# Side-chain substitutions in a minibinder for a TetR-family regulator

The target is a TetR-family transcriptional regulator from Rhizorhabdus.

Target sequence: MGTKFDIPRLKLRERTGVYATGRARILQILETAFDIVMTKGYAALSLREIARACEIRVGAVSYYYRTKEDLIRDLLESAVAPYKDFAEDVERNEAIPPEQKFRIMVEMVLEDIRTEKTTKFYPELWALSNHDPFVSNLLDQTYSAQRSVFQRIIRSINPALSEETARDLALYVSSSLEGMTLFVGYERSQADKFDRMNRLAVDNLLDVVRRATDAVFDGADR

Starting binder: MLSKEEKKEALEEASEEFGRAMARFHDRISELFGFSEEDSERLQDFLLRVGDYIYEAFLKRIEEE

Every structure and outcome here is a computational prediction, and none comes from an assay.

## Glu9→Tyr

We begin in the binder's first helix, where Glu9 forms a salt bridge with the target's Arg48. Putting tyrosine there is predicted to be harmless. The new side chain lies against Arg48 and hydrogen-bonds to it, which may make up for the lost charge pair. We keep the starting binder as the parent sequence, meaning the best design so far.

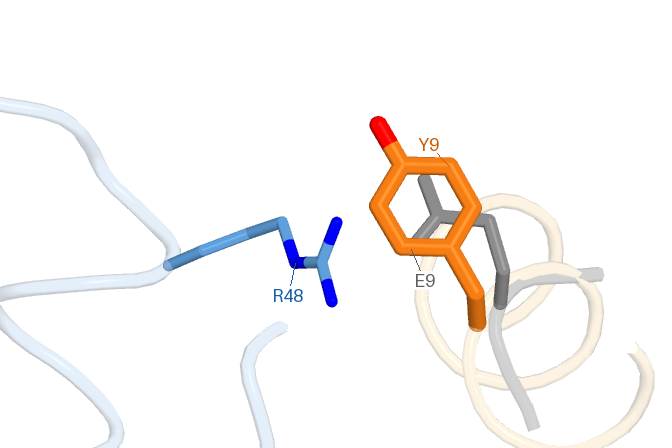
Glu9→Tyr beside Arg48, with the old side chain gray, the new one orange and target residues blue. Here and below, any dashes link polar atoms that lie close in one sampled model; the text counts only contacts that most of the models share.

## Arg20→His/Glu37→Asp/Ser40→Pro

The binder's Arg20 rests against the target's Arg66 and hydrogen-bonds to its backbone. In the second helix, Glu37 touches the target's Tyr19, while Ser40 has no steady partner. This mutant is disfavored by the calculation. His20 bonds to the backbone of the target's Ser62 instead, and Asp37 and Pro40 both touch Tyr19, but binder Leu48 loses contact with target Ala60. Proline lacks a backbone NH and may strain the helix, though we cannot separate the three effects.

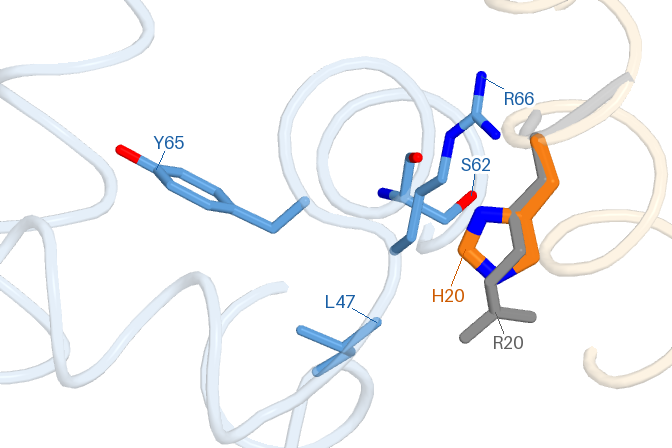
Arg20→His with the target's Ser62 and Arg66.

## Ser15→Ala/Glu37→Asp/Asp52→Asn

On the binder, Ser15 hydrogen-bonds to the backbone of the target's Gly59, Glu37 meets its Tyr19, and Asp52 pairs with its Arg57. The mutant comes out behind in the prediction. Asp37 adds a backbone hydrogen bond with Tyr19, but Ala15 and Asn52 only graze the target. Removing a hydroxyl and a negative charge, each with a partner, is the likely cost.

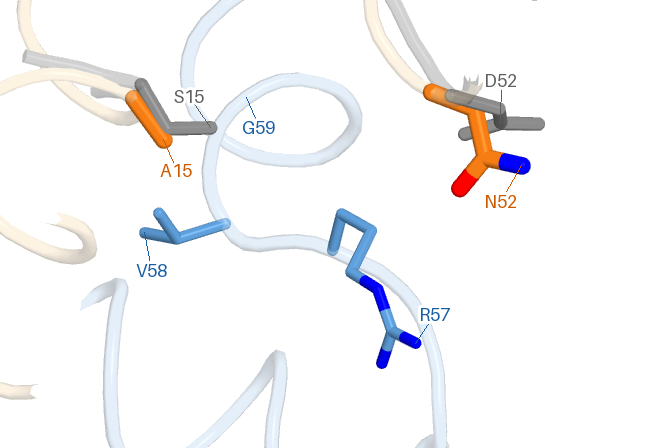
Ser15→Ala and Asp52→Asn near the target's Arg57, Val58 and Gly59.

## Met22→Gln

Now take Met22, in the binder's first helix, which leans on the target's Tyr63. Glutamine here is predicted to boost binding. It touches the same tyrosine, so the contacts do not explain the gain; perhaps a polar side chain of similar length suits the spot better. This mutant becomes the parent sequence.

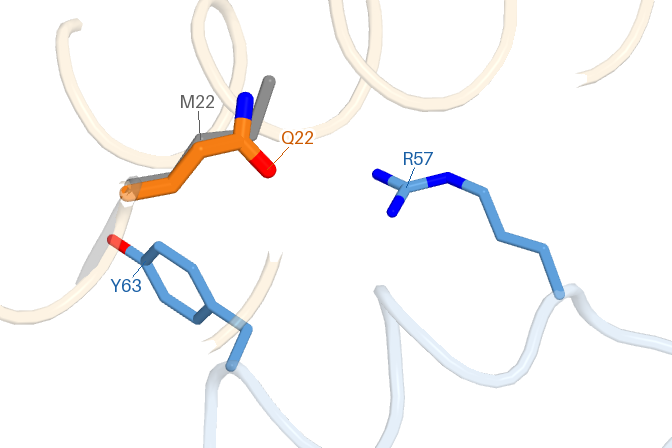
Met22→Gln with the target's Tyr63 and Arg57.

## Gly19→Gln/Arg20→Gln/Gln44→Glu

The binder's Gly19 just brushes the target's Gly59, Ser62 and Tyr63, and Arg20 contacts its Ser62 and Arg66. Binder Gln44 sits against target Tyr63 and Tyr64, hydrogen-bonding to the latter. Together, the substitutions are predicted to be very harmful, and no reliable complex emerges. Crowding at position 19 is one possible cause, as is disrupting the hydrogen bonds at 20 and 44.

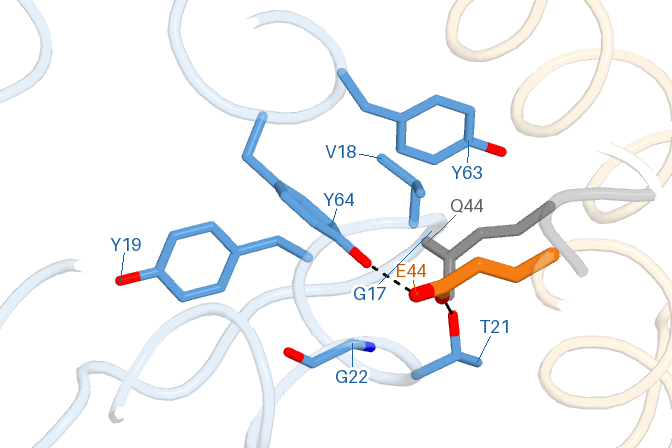
Gln44→Glu among target residues including Tyr19, Tyr63 and Tyr64.

## Gly19→Phe/Glu41→Tyr/Gln44→Tyr

Here aromatic rings replace three binder residues: Gly19, close to the target's Gly59; Glu41, which touches its Tyr19 and hydrogen-bonds to Thr21; and Gln44, beside its Tyr63 and Tyr64. The calculation strongly disfavors this mutant and cannot place it with confidence. The added bulk may keep the helices from seating.

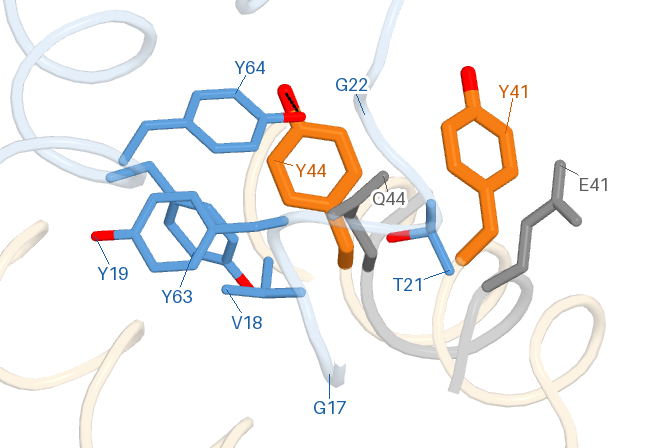
Gln44→Tyr and Glu41→Tyr near the target's Tyr19, Thr21, Tyr63 and Tyr64.

## Glu13→Lys/Glu16→Trp/Gly19→Glu

Along the binder's first helix, Glu13 skims the target's Arg48, Glu16 forms a salt bridge with it and contacts Val58 and Ser62, and Gly19 lies near Gly59. The mutant comes out far behind in the prediction. It docks differently: Lys13 pairs with the target's Glu69, Trp16 lies among its Leu47, Lys68 and Leu71, and Glu19 pairs with Arg48. The larger side chains probably do not fit the original arrangement, and the new contacts do not appear to compensate.

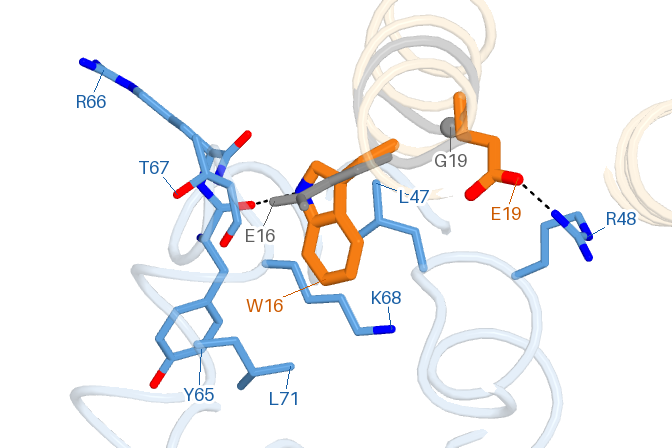
Glu16→Trp and Gly19→Glu near the target's Leu47, Arg48 and Lys68, with the old binder laid onto the new pose.

## Glu16→Met/Gln22→Trp/Asp52→Glu

In the parent sequence, Glu16 pairs with the target's Arg48, Gln22 touches its Tyr63, and Asp52 pairs with its Arg57. These substitutions are predicted to diminish binding sharply. Met16 settles against the target's Leu47, Arg48, Val58 and Ser62, while Trp22 and Glu52 keep their partners. However, binder Glu9 and Glu16 no longer pair with Arg48, though Glu12 now does, and Glu41 loses Tyr19 and its hydrogen bond to Thr21. The bigger residues may disturb the fit at a distance.

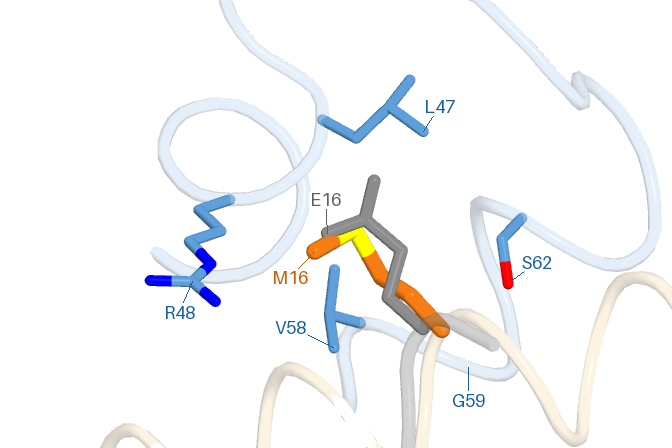
Glu16→Met with the target's Leu47, Arg48, Val58 and Ser62.

## Glu9→Asn/Glu16→Val/Leu47→Met

The binder's Glu9 and Glu16 both form salt bridges with the target's Arg48, and Leu47 rests against its Tyr63. Changing all three is predicted to be harmless, and the parent sequence stays. Asn9 hydrogen-bonds to Arg48, Val16 keeps the contacts with target Val58 and Ser62, and Met47 still meets Tyr63. Binder Glu12 takes over the salt bridge, suggesting that neighboring acids can stand in for one another.

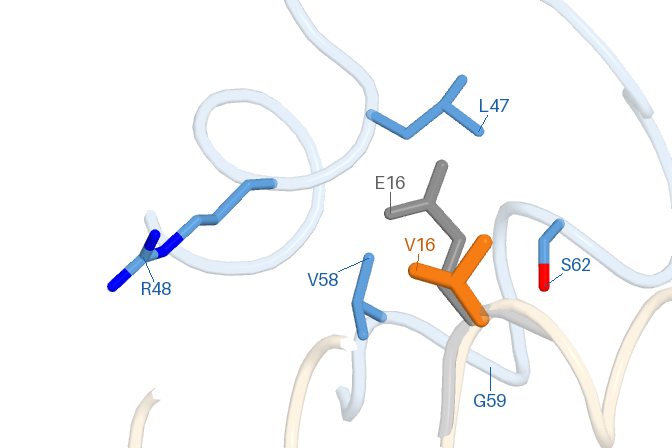
Glu16→Val with the target's Arg48, Val58 and Ser62.

## Gly19→Lys

This time only the binder's Gly19 changes, where the first helix passes lightly over the target's Gly59, Ser62 and Tyr63. Lysine is predicted to be very harmful, leaving no trustworthy pose. Glutamine, phenylalanine and glutamate at this position also appeared in strongly disfavored mutants. Given such different chemistries, I infer that the shared problem is size: glycine lets the helices approach closely.

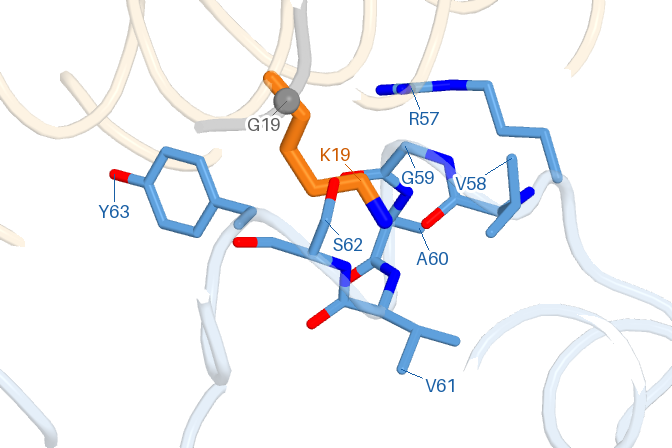
Gly19→Lys near the target's Gly59, Ser62 and Tyr63, with the mutant laid onto the earlier design's pose.

## Glu9→Asp/Glu41→Asp/Tyr55→Phe

Binder Glu9 pairs with the target's Arg48, Glu41 contacts its Tyr19 and Thr21, and Tyr55 lies along its Arg57. The calculation favors this mutant, and we carry all three substitutions forward. Asp9 has a backbone hydrogen bond with Arg48 in place of the salt bridge, Asp41 keeps Tyr19 but loses the bond to Thr21, and Phe55 stays against Arg57. Tyrosine's hydroxyl seems dispensable, but these contacts offer no clear reason for the improvement.

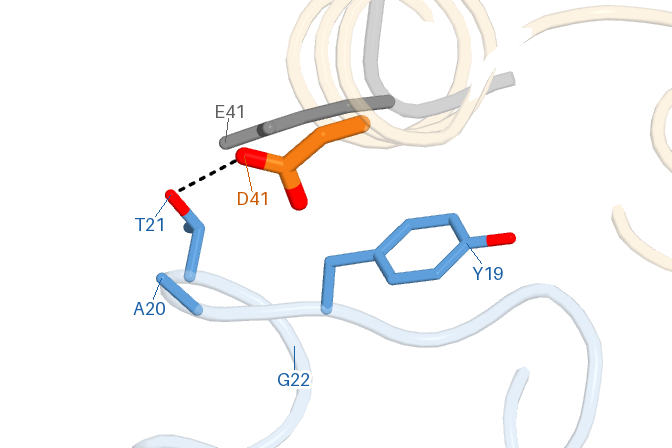
Glu41→Asp beside the target's Tyr19, Ala20 and Thr21.

## Glu12→Val/Ala23→His/Leu47→Ser

The binder's Glu12 now has a salt bridge to the target's Arg48, while Ala23 and Leu47 both touch its Tyr63. The combination is predicted to diminish binding. His23 gains a hydrogen bond to the backbone of Tyr63, but Ser47 hardly reaches that residue, and Val12 touches Arg48 with no charge to offer. Lost charge pairing and lost nonpolar contact plausibly outweigh the new bond.

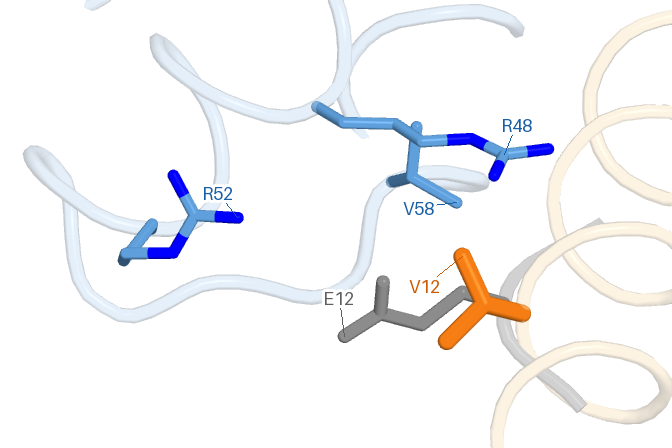
Glu12→Val with the target's Arg48, Arg52 and Val58.

## Glu13→Tyr/Asp41→Thr/Gln44→Leu

Binder Glu13 grazes the target's Arg48, Asp41 touches its Tyr19, and Gln44 contacts its Tyr63 and hydrogen-bonds to Tyr64. In the prediction, this mutant comes out well behind. The pose shifts: Tyr13 finds no steady partner, Thr41 bonds to target Thr21, and Leu44 meets Thr21 and Tyr63. Binder Glu37 and Ser40 both let go of Tyr19. Leucine's side chain cannot hydrogen-bond, which may help unseat this end of the helix.

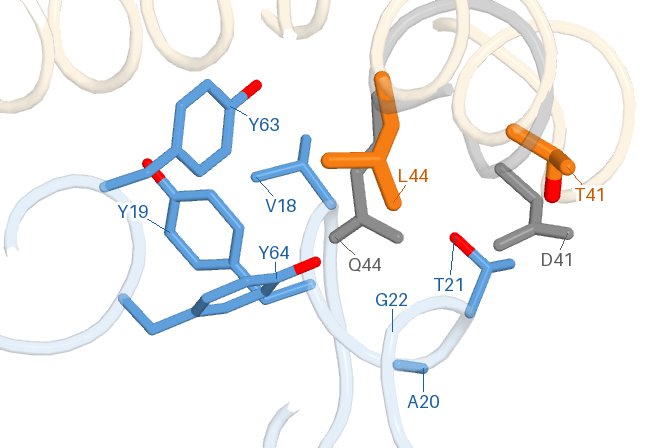
Gln44→Leu and Asp41→Thr near the target's Tyr19, Thr21, Tyr63 and Tyr64.

## Arg20→Trp/His26→Ser/Leu47→Ile

On the binder, Arg20 bonds to the backbone of the target's Arg66, His26 hydrogen-bonds to its Tyr63, and Leu47 leans on the same ring. The substitutions are predicted to diminish binding severely, and the docking becomes uncertain. Tryptophan is a poor stand-in for arginine's flexible reach, making it a suspect, although the changes around Tyr63 could matter too.

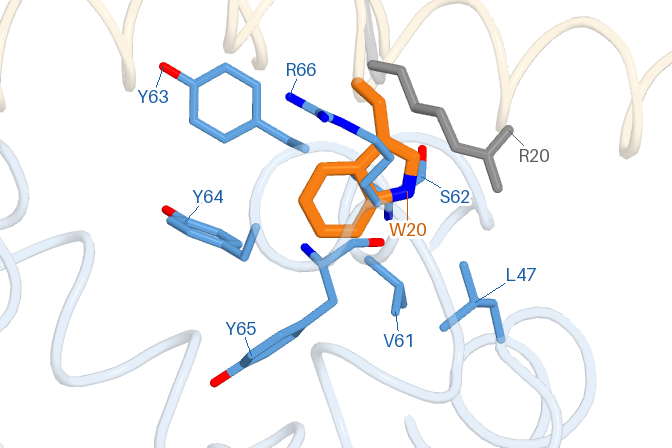
Arg20→Trp near the target's Ser62 and Arg66, with the mutant laid onto the earlier design's pose.

## Ala23→Arg/Glu37→Asp/Gln44→Ser

Binder Ala23 touches the target's Tyr63, Glu37 its Tyr19, and Gln44 both Tyr63 and Tyr64. This set is predicted to be helpful and gives us a new parent sequence. Arg23 lies against Tyr63, Ser44 hydrogen-bonds to it, and Asp37 keeps Tyr19. Binder Asp41 gains a bond to the backbone of target Thr21, while His26 and Ser40 lose hydrogen bonds. Shorter side chains may let the second helix settle against the target, but no single substitution can take the credit.

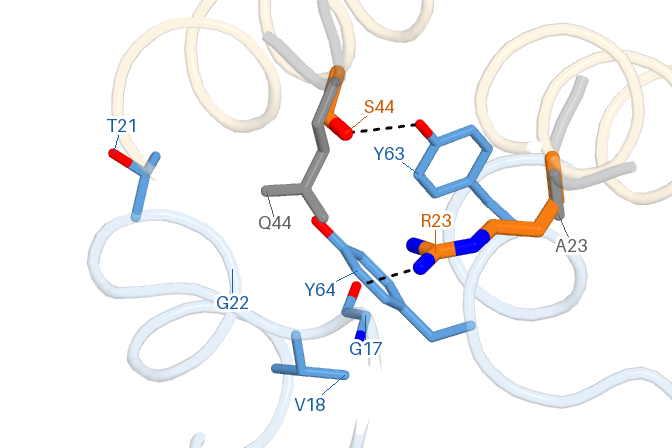
Gln44→Ser and Ala23→Arg near the target's Thr21, Tyr63 and Tyr64.

## Glu13→Asp/His26→Asn/Glu56→Asp

The binder's Glu13 only skims the target's Arg48, His26 rests against its Tyr63, and Glu56 has no lasting contact. The calculation is indifferent to this mutant, so the parent sequence stands. Asp13 forms a salt bridge with Arg48, Asn26 hydrogen-bonds to Tyr63, and Asp56 remains free. Such polar contacts may simply repay the cost of shedding water.

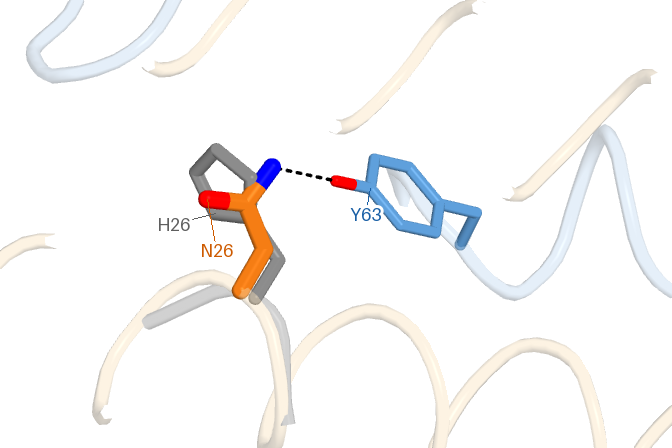
His26→Asn beside the target's Tyr63.

## The resulting design and its interface

The best design carries Glu9→Asp/Met22→Gln/Ala23→Arg/Glu37→Asp/Glu41→Asp/Gln44→Ser/Tyr55→Phe. It comes out far ahead of the starting binder in the prediction, with a confidently modelled interface.

Final binder: MLSKEEKKDALEEASEEFGRAQRRFHDRISELFGFSDEDSDRLSDFLLRVGDYIFEAFLKRIEEE

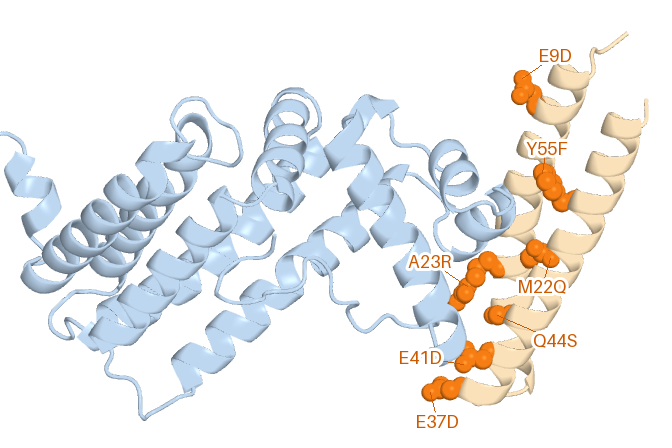
The whole final complex, with the target pale blue, the binder pale orange and side chains that differ from the start as orange spheres.

So what does this target want? Its Tyr63 is the hub, surrounded by the binder's Gln22, Arg23, His26, Ser44 and Leu48. The predictions favor glutamine over methionine at 22, the only gain traced to one substitution. They also favor designs with a small hydrogen-bonding residue at 44 and leucine or methionine at 47.

Along the binder's first helix, the calculation most clearly favors Gly19. Favored designs also keep Ser15 and Arg20, which bond to the target's backbone at Gly59 and Arg66, and an acid near its Arg48 and Arg52, whose exact position seems flexible. Along the second helix, they place aspartates at 37 and 41 against the target's Tyr19–Thr21 stretch, and meet its Arg57 with Asp52, the ring of Phe55 and backbone bonds from Leu48 and Gly51.

Above all, the predictions argue against a long or bulky side chain at binder position 19. With less certainty, since these substitutions came in groups, they disfavor large aromatics at 16, 20, 22, 41 and 44, proline at 40, and removing the hydroxyl at 15 or the charge at 12 or 52.